Researcher: The target is a head-tail adaptor protein from Micrococcales, or possibly one domain of it. Its site spans several strands and neighbouring loops.

The target sequence: MAGEIVVRLRDVATGVDPYGNPVETTTETAIPGAFFAPEQASRESTEVGRESVTIKPSLYFPKSWPDITARDRVRVRGREYAVDGEPADWRSPWGSSLGGLVVTLQRVEG

The starting 83-residue minibinder: SKEKEEELERLKFQLMIYQNQLKVLREDFKLQYKKALKRGGKMSEKELKRELKSIERIYHKYKNKQQKKISSTKKKIKEVENQ

Co-folded model of the target and the binder:
Amino acid sequence: MAGEIVVRLRDVATGVDPYGNPVETTTETAIPGAFFAPEQASRESTEVGRESVTIKPSLYFPKSWPDITARDRVRVRGREYAVDGEPADWRSPWGSSLGGLVVTLQRVEG
Amino acid sequence: SKEKEEELERLKFQLMIYQNQLKVLREDFKLQYKKALKRGGKMSEKELKRELKSIERIYHKYKNKQQKKISSTKKKIKEVENQ
Repeated sequence: MAGEIVVRLRDVATGVDPYGNPVETTTETAIPGAFFAPEQASRESTEVGRESVTIKPSLYFPKSWPDITARDRVRVRGREYAVDGEPADWRSPWGSSLGGLVVTLQRVEG
Repeated sequence: SKEKEEELERLKFQLMIYQNQLKVLREDFKLQYKKALKRGGKMSEKELKRELKSIERIYHKYKNKQQKKISSTKKKIKEVENQ
């Protein structure tokens, strides 16, 4: 399976405005080979009046280690997500980085 | 049901991850074993046997851990399918 293409969104400093504030531009980078699990409600229900437990969306790159950091956002299937924490690089006991990258995502508030 | 199908999708995604990690572990084991055999001309037969046994022991330890995750996930999938 070849996976799907996702888009990394990263803010990059491009200058300073007249008031000394940083000016940033969002760069977009296409990254192939992703497998995506959408956000889903948990079977574990909560009591009356409590929000349900939510399972966060995830990306898995079985054959690559794309440069995705906790600062980045990712667009997947037309929807934008923030990266939730540092992505996990699965390694073998001999240190080979062949186990791929797991990225946990969370919904971006509008 | 919708809840049943969503749970199956999540479990199958997790299973895919565990299975790929086992595949990677197996490939890396083969590489380490091959590298040890290549170095064999620089070490005694006893030293080589010790090295190979160490690589095998590490492999079996991590393989067993991964196979337990795979088995547990497959069992959960079957339980959900039978609801």

How do they meet?

Modeller: The binder's first helix crosses the target's strands at Phe35 and Tyr60, and both its helices meet the target loop bearing Pro93 and Trp94. All structures and effects on binding here are computed, reflecting a prediction model's judgement of the interface rather than any measurement.

Researcher: Take the starting design as the incumbent, the best so far. Its Phe13 rests against target Phe35, Phe36, Ala37, Ser58 and Tyr60, and its Met16 against Phe35. Could Phe13Trp with Met16Gln give a tighter hold?

Modeller: No, the predicted hold is looser, with no reliable placement. Tryptophan may crowd the strands, or glutamine may be too polar for its aromatic neighbour.

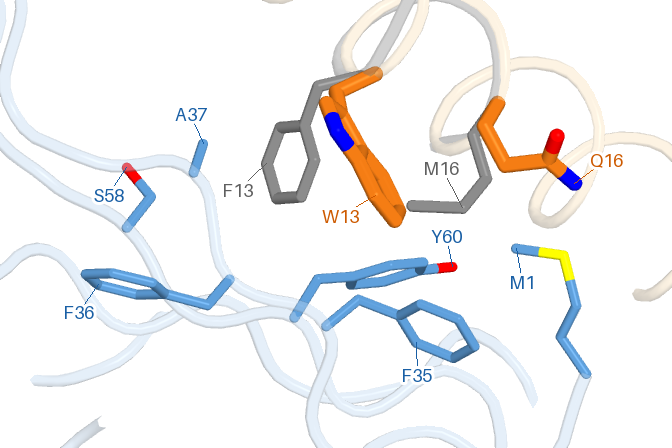
Phe13Trp and Met16Gln are overlaid on the incumbent's pose near target Phe35 and Tyr60, with old side chains gray, new ones orange and target residues blue. Each close-up shows one of several predicted models, with close polar atoms joined by dashes; the text counts only contacts that most of the models share.

Researcher: Binder Glu6 touches target Gln40, while the terminal Gln83 has no regular partner. Should I prioritize Glu6Asp with Gln83Asp?

Modeller: No particular reason; predicted binding is about the same, so the incumbent stays. Asp6 only grazes Gln40, while Asp83 forms a salt bridge with target Arg43 and binder Arg10 hydrogen-bonds to target Ser58. These added contacts bring no evident net benefit.

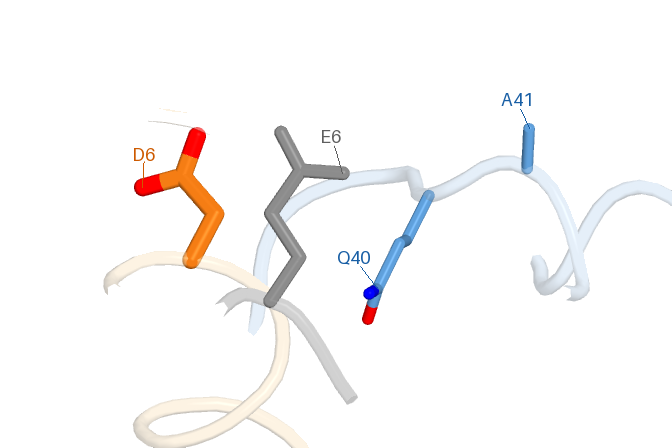
Glu6Asp is shown beside target Gln40 and Ala41.

Researcher: Assess whether Glu6Ser with Phe13Tyr damages binding, changing the residues against target Gln40 and the strands.

Modeller: It does; modelled binding suffers, and the pose is uncertain. Tyrosine's extra hydroxyl may fit poorly against the strands, though Ser6 could contribute.

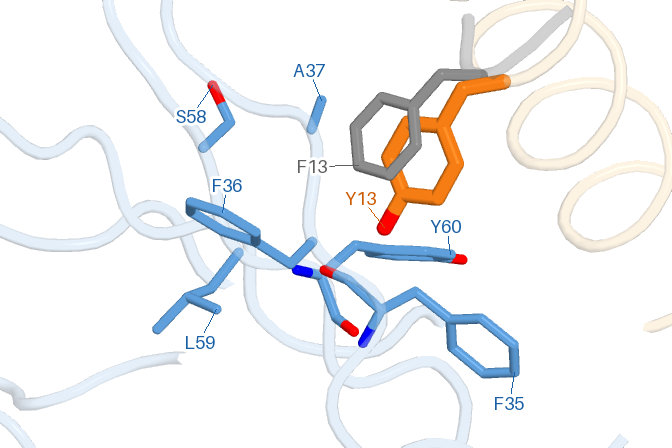
Phe13Tyr is overlaid on the incumbent's pose near target Phe35, Ser58 and Tyr60.

Researcher: Binder Phe29 contacts target Trp94, and Tyr62, on the second helix, contacts target Pro93. Does Phe29Leu with Tyr62Ser weaken or strengthen binding?

Modeller: It weakens predicted binding, leaving no dependable pose. Removing two rings probably takes away surfaces that suit tryptophan and proline.

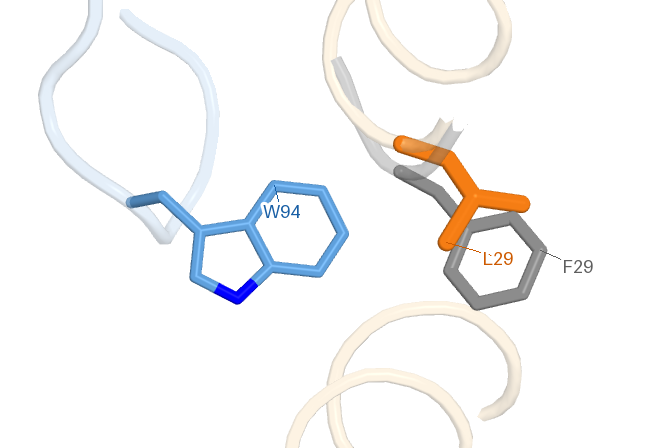
Phe29Leu is shown with target Trp94.

Researcher: Binder Met16 meets target Phe35, and Val24 nestles among target Trp90, Leu98 and Gly99. Relative to the incumbent, would Met16Val with Val24Leu be expected to raise or lower binding?

Modeller: Lower it, most likely. The candidate cannot be placed reliably. Valine may lack methionine's reach, while leucine may overfill position 24.

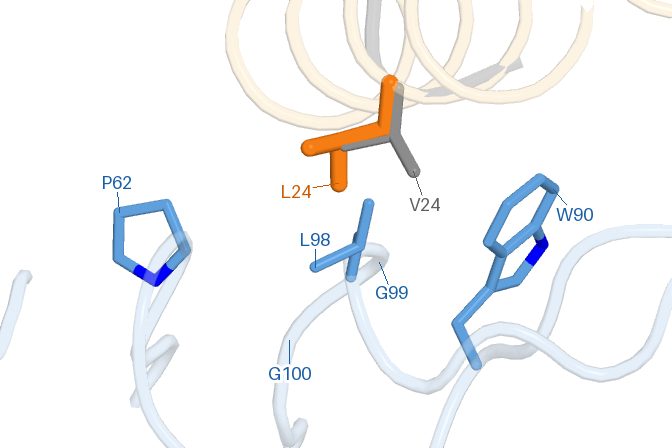
Val24Leu is overlaid on the incumbent's pose among target Trp90, Leu98 and Gly99.

Researcher: Binder Gln32 lies against target Trp94; Gln66, on the second helix, makes no lasting contact. Could Gln32Arg with Gln66Glu tighten the hold?

Modeller: No, a looser hold is predicted. Both edits introduce charge, but without a trustworthy pose the cause is unclear.

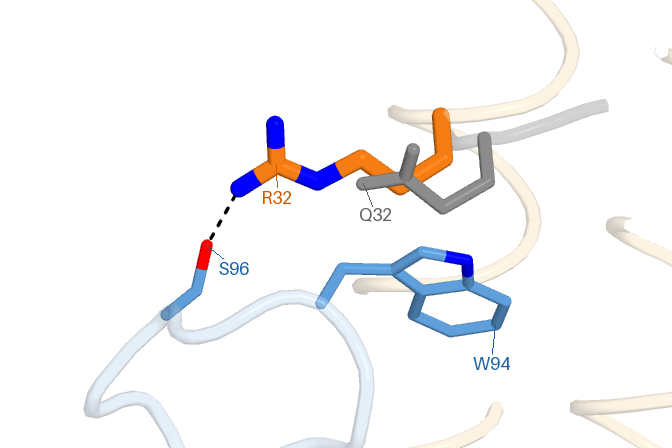
Gln32Arg is shown with target Trp94 and Ser96.

Researcher: Binder Asn20 hydrogen-bonds to target Tyr60 and touches Pro62, while binder Val24 contacts target Trp90, Leu98 and Gly99. Should I prioritize Asn20Asp with Val24Ser?

Modeller: Yes; predicted binding rises greatly, making this the incumbent. Asp20 keeps the Tyr60 bond, and Ser24 touches Leu98 while hydrogen-bonding to Gly99's backbone. Binder Arg10, Met16 and Ile17 gain contacts with target Ser58, Tyr60 and Val102 respectively, though binder Leu25 leaves Pro93. A small hydroxyl-bearing residue may seat the helix better, but neither edit can be credited alone.

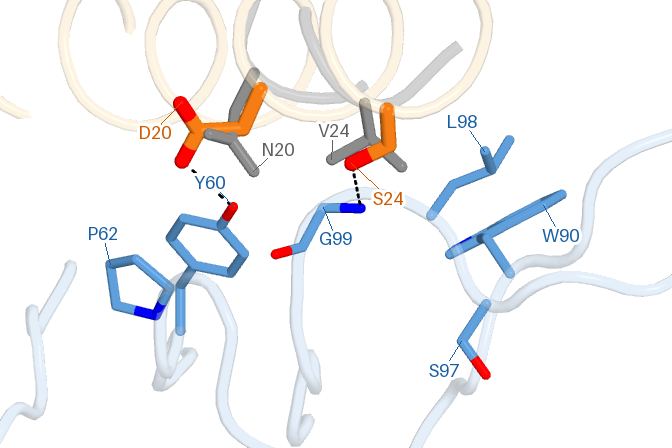
Asn20Asp and Val24Ser are shown with target Tyr60, Leu98 and Gly99.

Researcher: Binder Phe13 now also reaches target Leu59, and Gln21 touches target Leu98. Assess whether Phe13Ala with Gln21Arg damages binding.

Modeller: It does; computed binding suffers badly. The binder shifts, Ala13 retains only target Ala37, and Arg21 meets target Trp90. Binder Glu7 loses its salt bridge to target Arg43. Losing the ring plausibly removes an anchor.

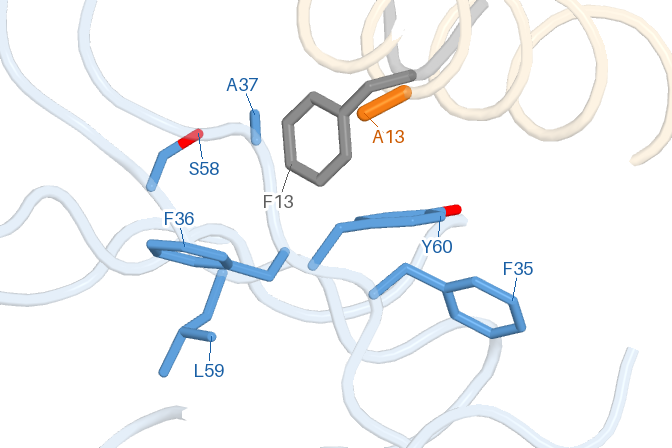
Phe13Ala is shown with target Phe35, Ala37 and Tyr60.

Researcher: Binder Phe29 and Ile58 both touch target Trp94, with Ile58 also against Pro93. Does Phe29Arg with Ile58Met weaken or strengthen binding?

Modeller: It weakens it sharply in the prediction, and no convincing pose emerges. Added charge and flexibility may disrupt the hydrophobic cradle around that loop.

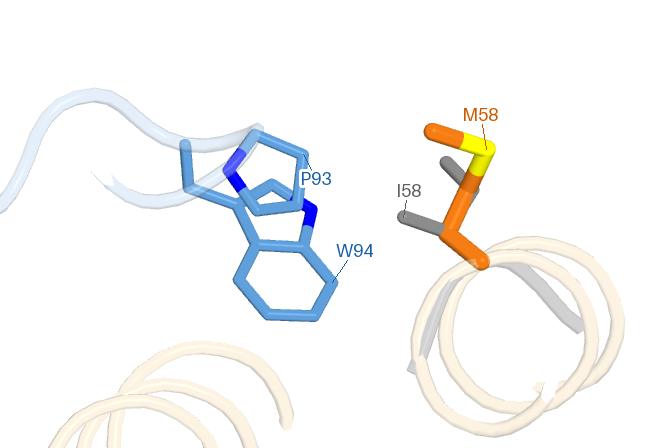
Ile58Met is overlaid on the incumbent's pose beside target Pro93 and Trp94.

Researcher: Binder Gln21 contacts target Leu98, and Gln32 contacts target Trp94. Would Gln21Asp with Gln32Lys be expected to raise or lower binding?

Modeller: Lower it substantially, most likely. Its placement is unresolved, but charges may be costly beside these largely nonpolar partners.

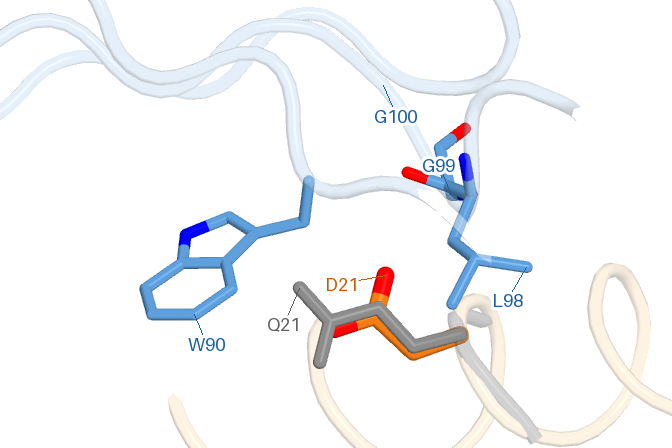
Gln21Asp is overlaid on the incumbent's pose near target Trp90 and Leu98.

Researcher: Binder Ser24 bonds to target Gly99, and Phe29 leans on target Trp94. Could Ser24Gln with Phe29Leu give a tighter hold?

Modeller: No, the modelled hold is far looser, with no settled pose. Glutamine, like leucine, may be too large at position 24, although Phe29Leu also features in an earlier setback.

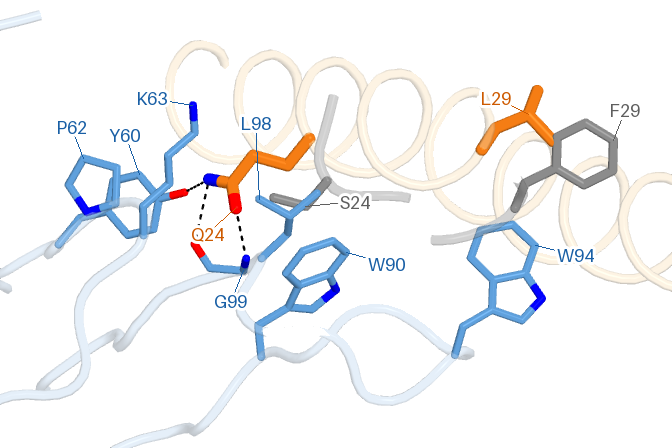
Ser24Gln and Phe29Leu are shown with target Trp94, Leu98 and Gly99.

Researcher: Binder Phe13 covers the strands, while Asp28 hydrogen-bonds to target Ser92 and Ser96 and touches Trp94. Should I prioritize Phe13Val with Asp28Tyr?

Modeller: No; predicted binding falls. The binder docks differently, with Val13 against target Met1, Phe35 and Pro62, and Tyr28 at target Ser52 and Val53. Giving up both the strand packing and the serine bonds probably undermines the incumbent's arrangement.

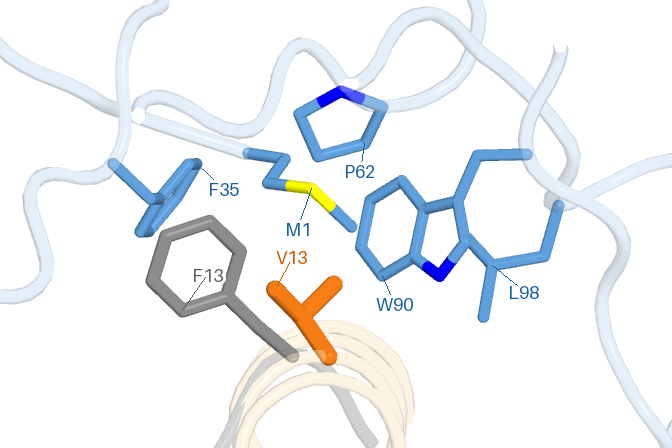
Phe13Val is shown near target Met1, Phe35 and Pro62, with the incumbent overlaid on the candidate's pose.

Researcher: Binder Glu6 grazes target Gln40. Binder Arg10 touches target Ala37, Gln40 and Ile55, and hydrogen-bonds to Ser58 and Lys56's backbone. Assess whether Glu6Leu with Arg10Tyr damages binding.

Modeller: It doesn't; predicted binding improves, and this becomes the incumbent. Leu6 remains peripheral, Tyr10 rests on Gln40 and Ile55, and binder Glu9 gains target Pro38. Ring packing may outweigh the lost hydrogen bonds, though the edits are not separated.

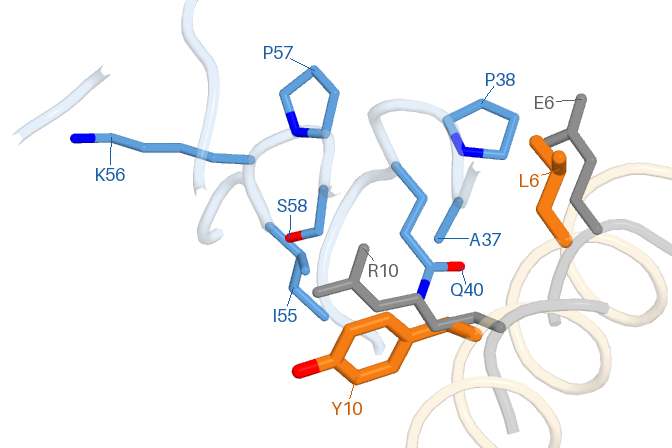
Arg10Tyr and Glu6Leu are shown with target Pro38, Gln40 and Ile55.

Researcher: Binder Glu3 brushes target Arg43, and Phe13 occupies the strand patch. Does Glu3Met with Phe13Arg weaken or strengthen binding?

Modeller: It greatly weakens computed binding. Met3 has no regular partner, and binder Ile17 loses target Val102. Arg13 hydrogen-bonds to target Phe35's backbone and Ser58, but those bonds may not repay putting a charge into an aromatic patch.

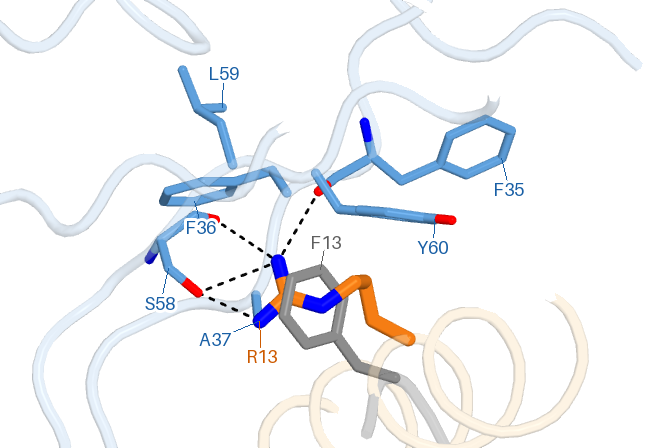
Phe13Arg is shown with target Phe35, Ser58 and Tyr60.

Researcher: Binder Ile17 sits against target Tyr60 and Val102, while Gln66 lacks a steady partner. Would Ile17Lys with Gln66Lys be expected to raise or lower binding?

Modeller: Lower it markedly, most likely. Lys17 keeps Tyr60 but loses Val102, Lys66 skims target Trp90, and binder Gln21 leaves Leu98. Lysine's charge probably suits this hydrophobic spot poorly.

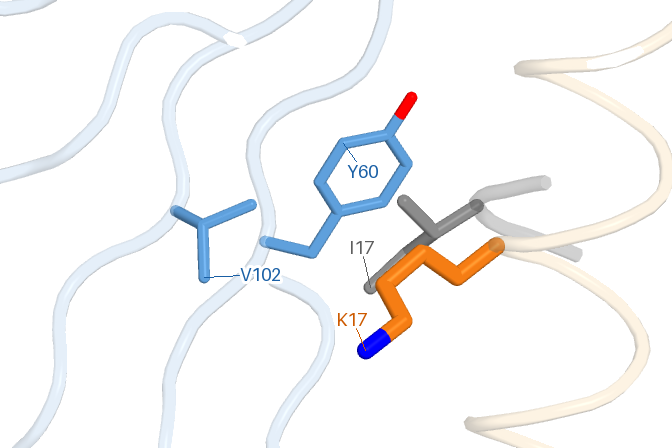
Ile17Lys is shown with target Tyr60 and Val102.

Researcher: Could Gln21Leu with Gln32Met tighten the hold, replacing the glutamines against target Leu98 and Trp94?

Modeller: No, a much looser hold is predicted, without a credible pose. Nonpolar neighbours would seem to suit these edits, so the contacts don't explain it.

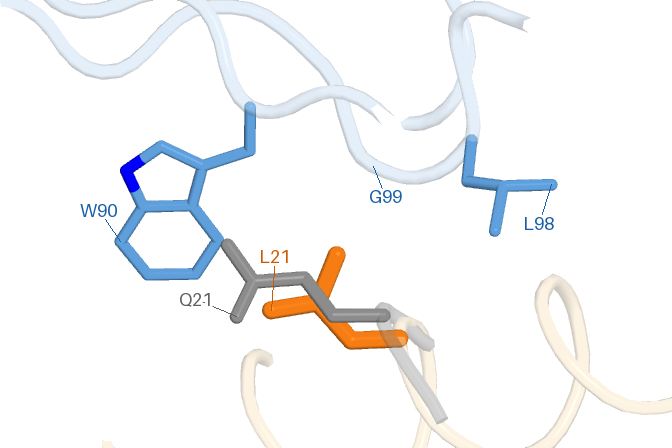
Gln21Leu is shown with target Trp90, Leu98 and Gly99.

Researcher: Binder Gln32 meets target Trp94, and Tyr62 meets target Pro93. Should I prioritize Gln32Tyr with Tyr62Phe?

Modeller: No; modelled binding falls. Both contacts persist, and binder Tyr59 also reaches Trp94, so the contacts offer no clear reason.

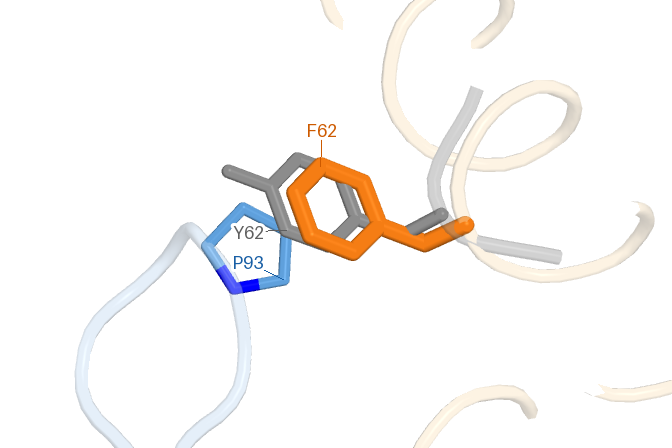
Tyr62Phe is shown beside target Pro93.

Researcher: Binder Leu6 just reaches target Gln40, and Met16 spans target Phe35 and Tyr60. Assess whether Leu6Arg with Met16Val damages binding.

Modeller: It does; predicted binding suffers severely. Arg6 only brushes target Glu39 and Gln40, while Val16 loses Phe35 and scarcely reaches Tyr60. Valine is probably too short to bridge the rings, though Arg6 may contribute.

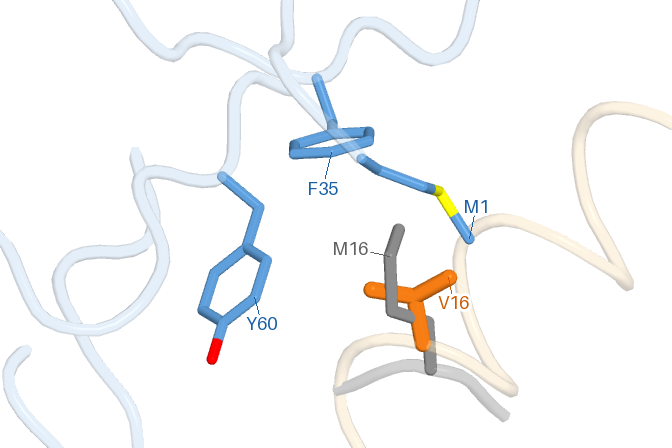
Met16Val is shown with target Phe35 and Tyr60.

Researcher: Which design comes out best overall?

Modeller: The one carrying Glu6Leu, Arg10Tyr, Asn20Asp and Val24Ser. It has a confidently modelled interface and far better predicted binding than the start.

Its sequence: SKEKELELEYLKFQLMIYQDQLKSLREDFKLQYKKALKRGGKMSEKELKRELKSIERIYHKYKNKQQKKISSTKKKIKEVENQ

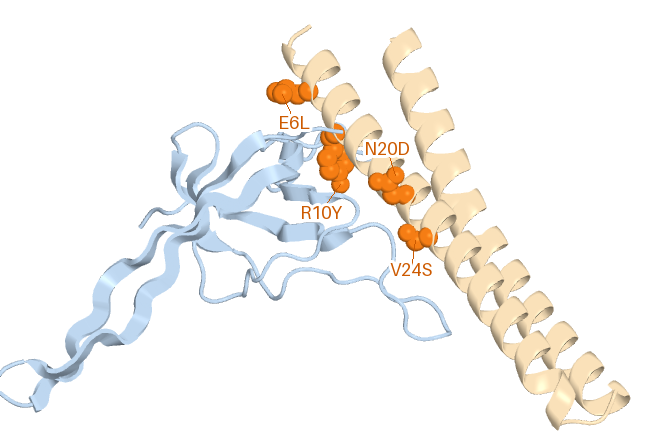
The whole final complex shows the target in pale blue and the binder in pale orange, with side chains changed from the start as orange spheres.

Researcher: What does this target want from a binder?

Modeller: The edits come in pairs, so individual preferences are inferences. Over the target's strands, the predictions favor hydrophobic binder residues: Phe13 as a snug ring, Met16 long enough to span target Phe35 and Tyr60, and Ile17 reaching target Val102. Nearby, they favor binder Tyr10 against target Gln40 and Ile55, paired with Leu6.

Further along the helix, they favor short hydrogen-bonding side chains: binder Asp20 to target Tyr60, Ser24 to target Gly99's backbone, and Asp28 to target Ser92 and Ser96. Around target Pro93 and Trp94, they favor keeping binder Phe29, Gln32, Ile55, Ile58 and Tyr62, with Gln21 beside target Leu98.

They argue against replacing binder Phe13 or either of those glutamines, shortening Met16, putting charge at position 17 or enlarging position 24. Extra contacts alone do not ensure better predicted binding.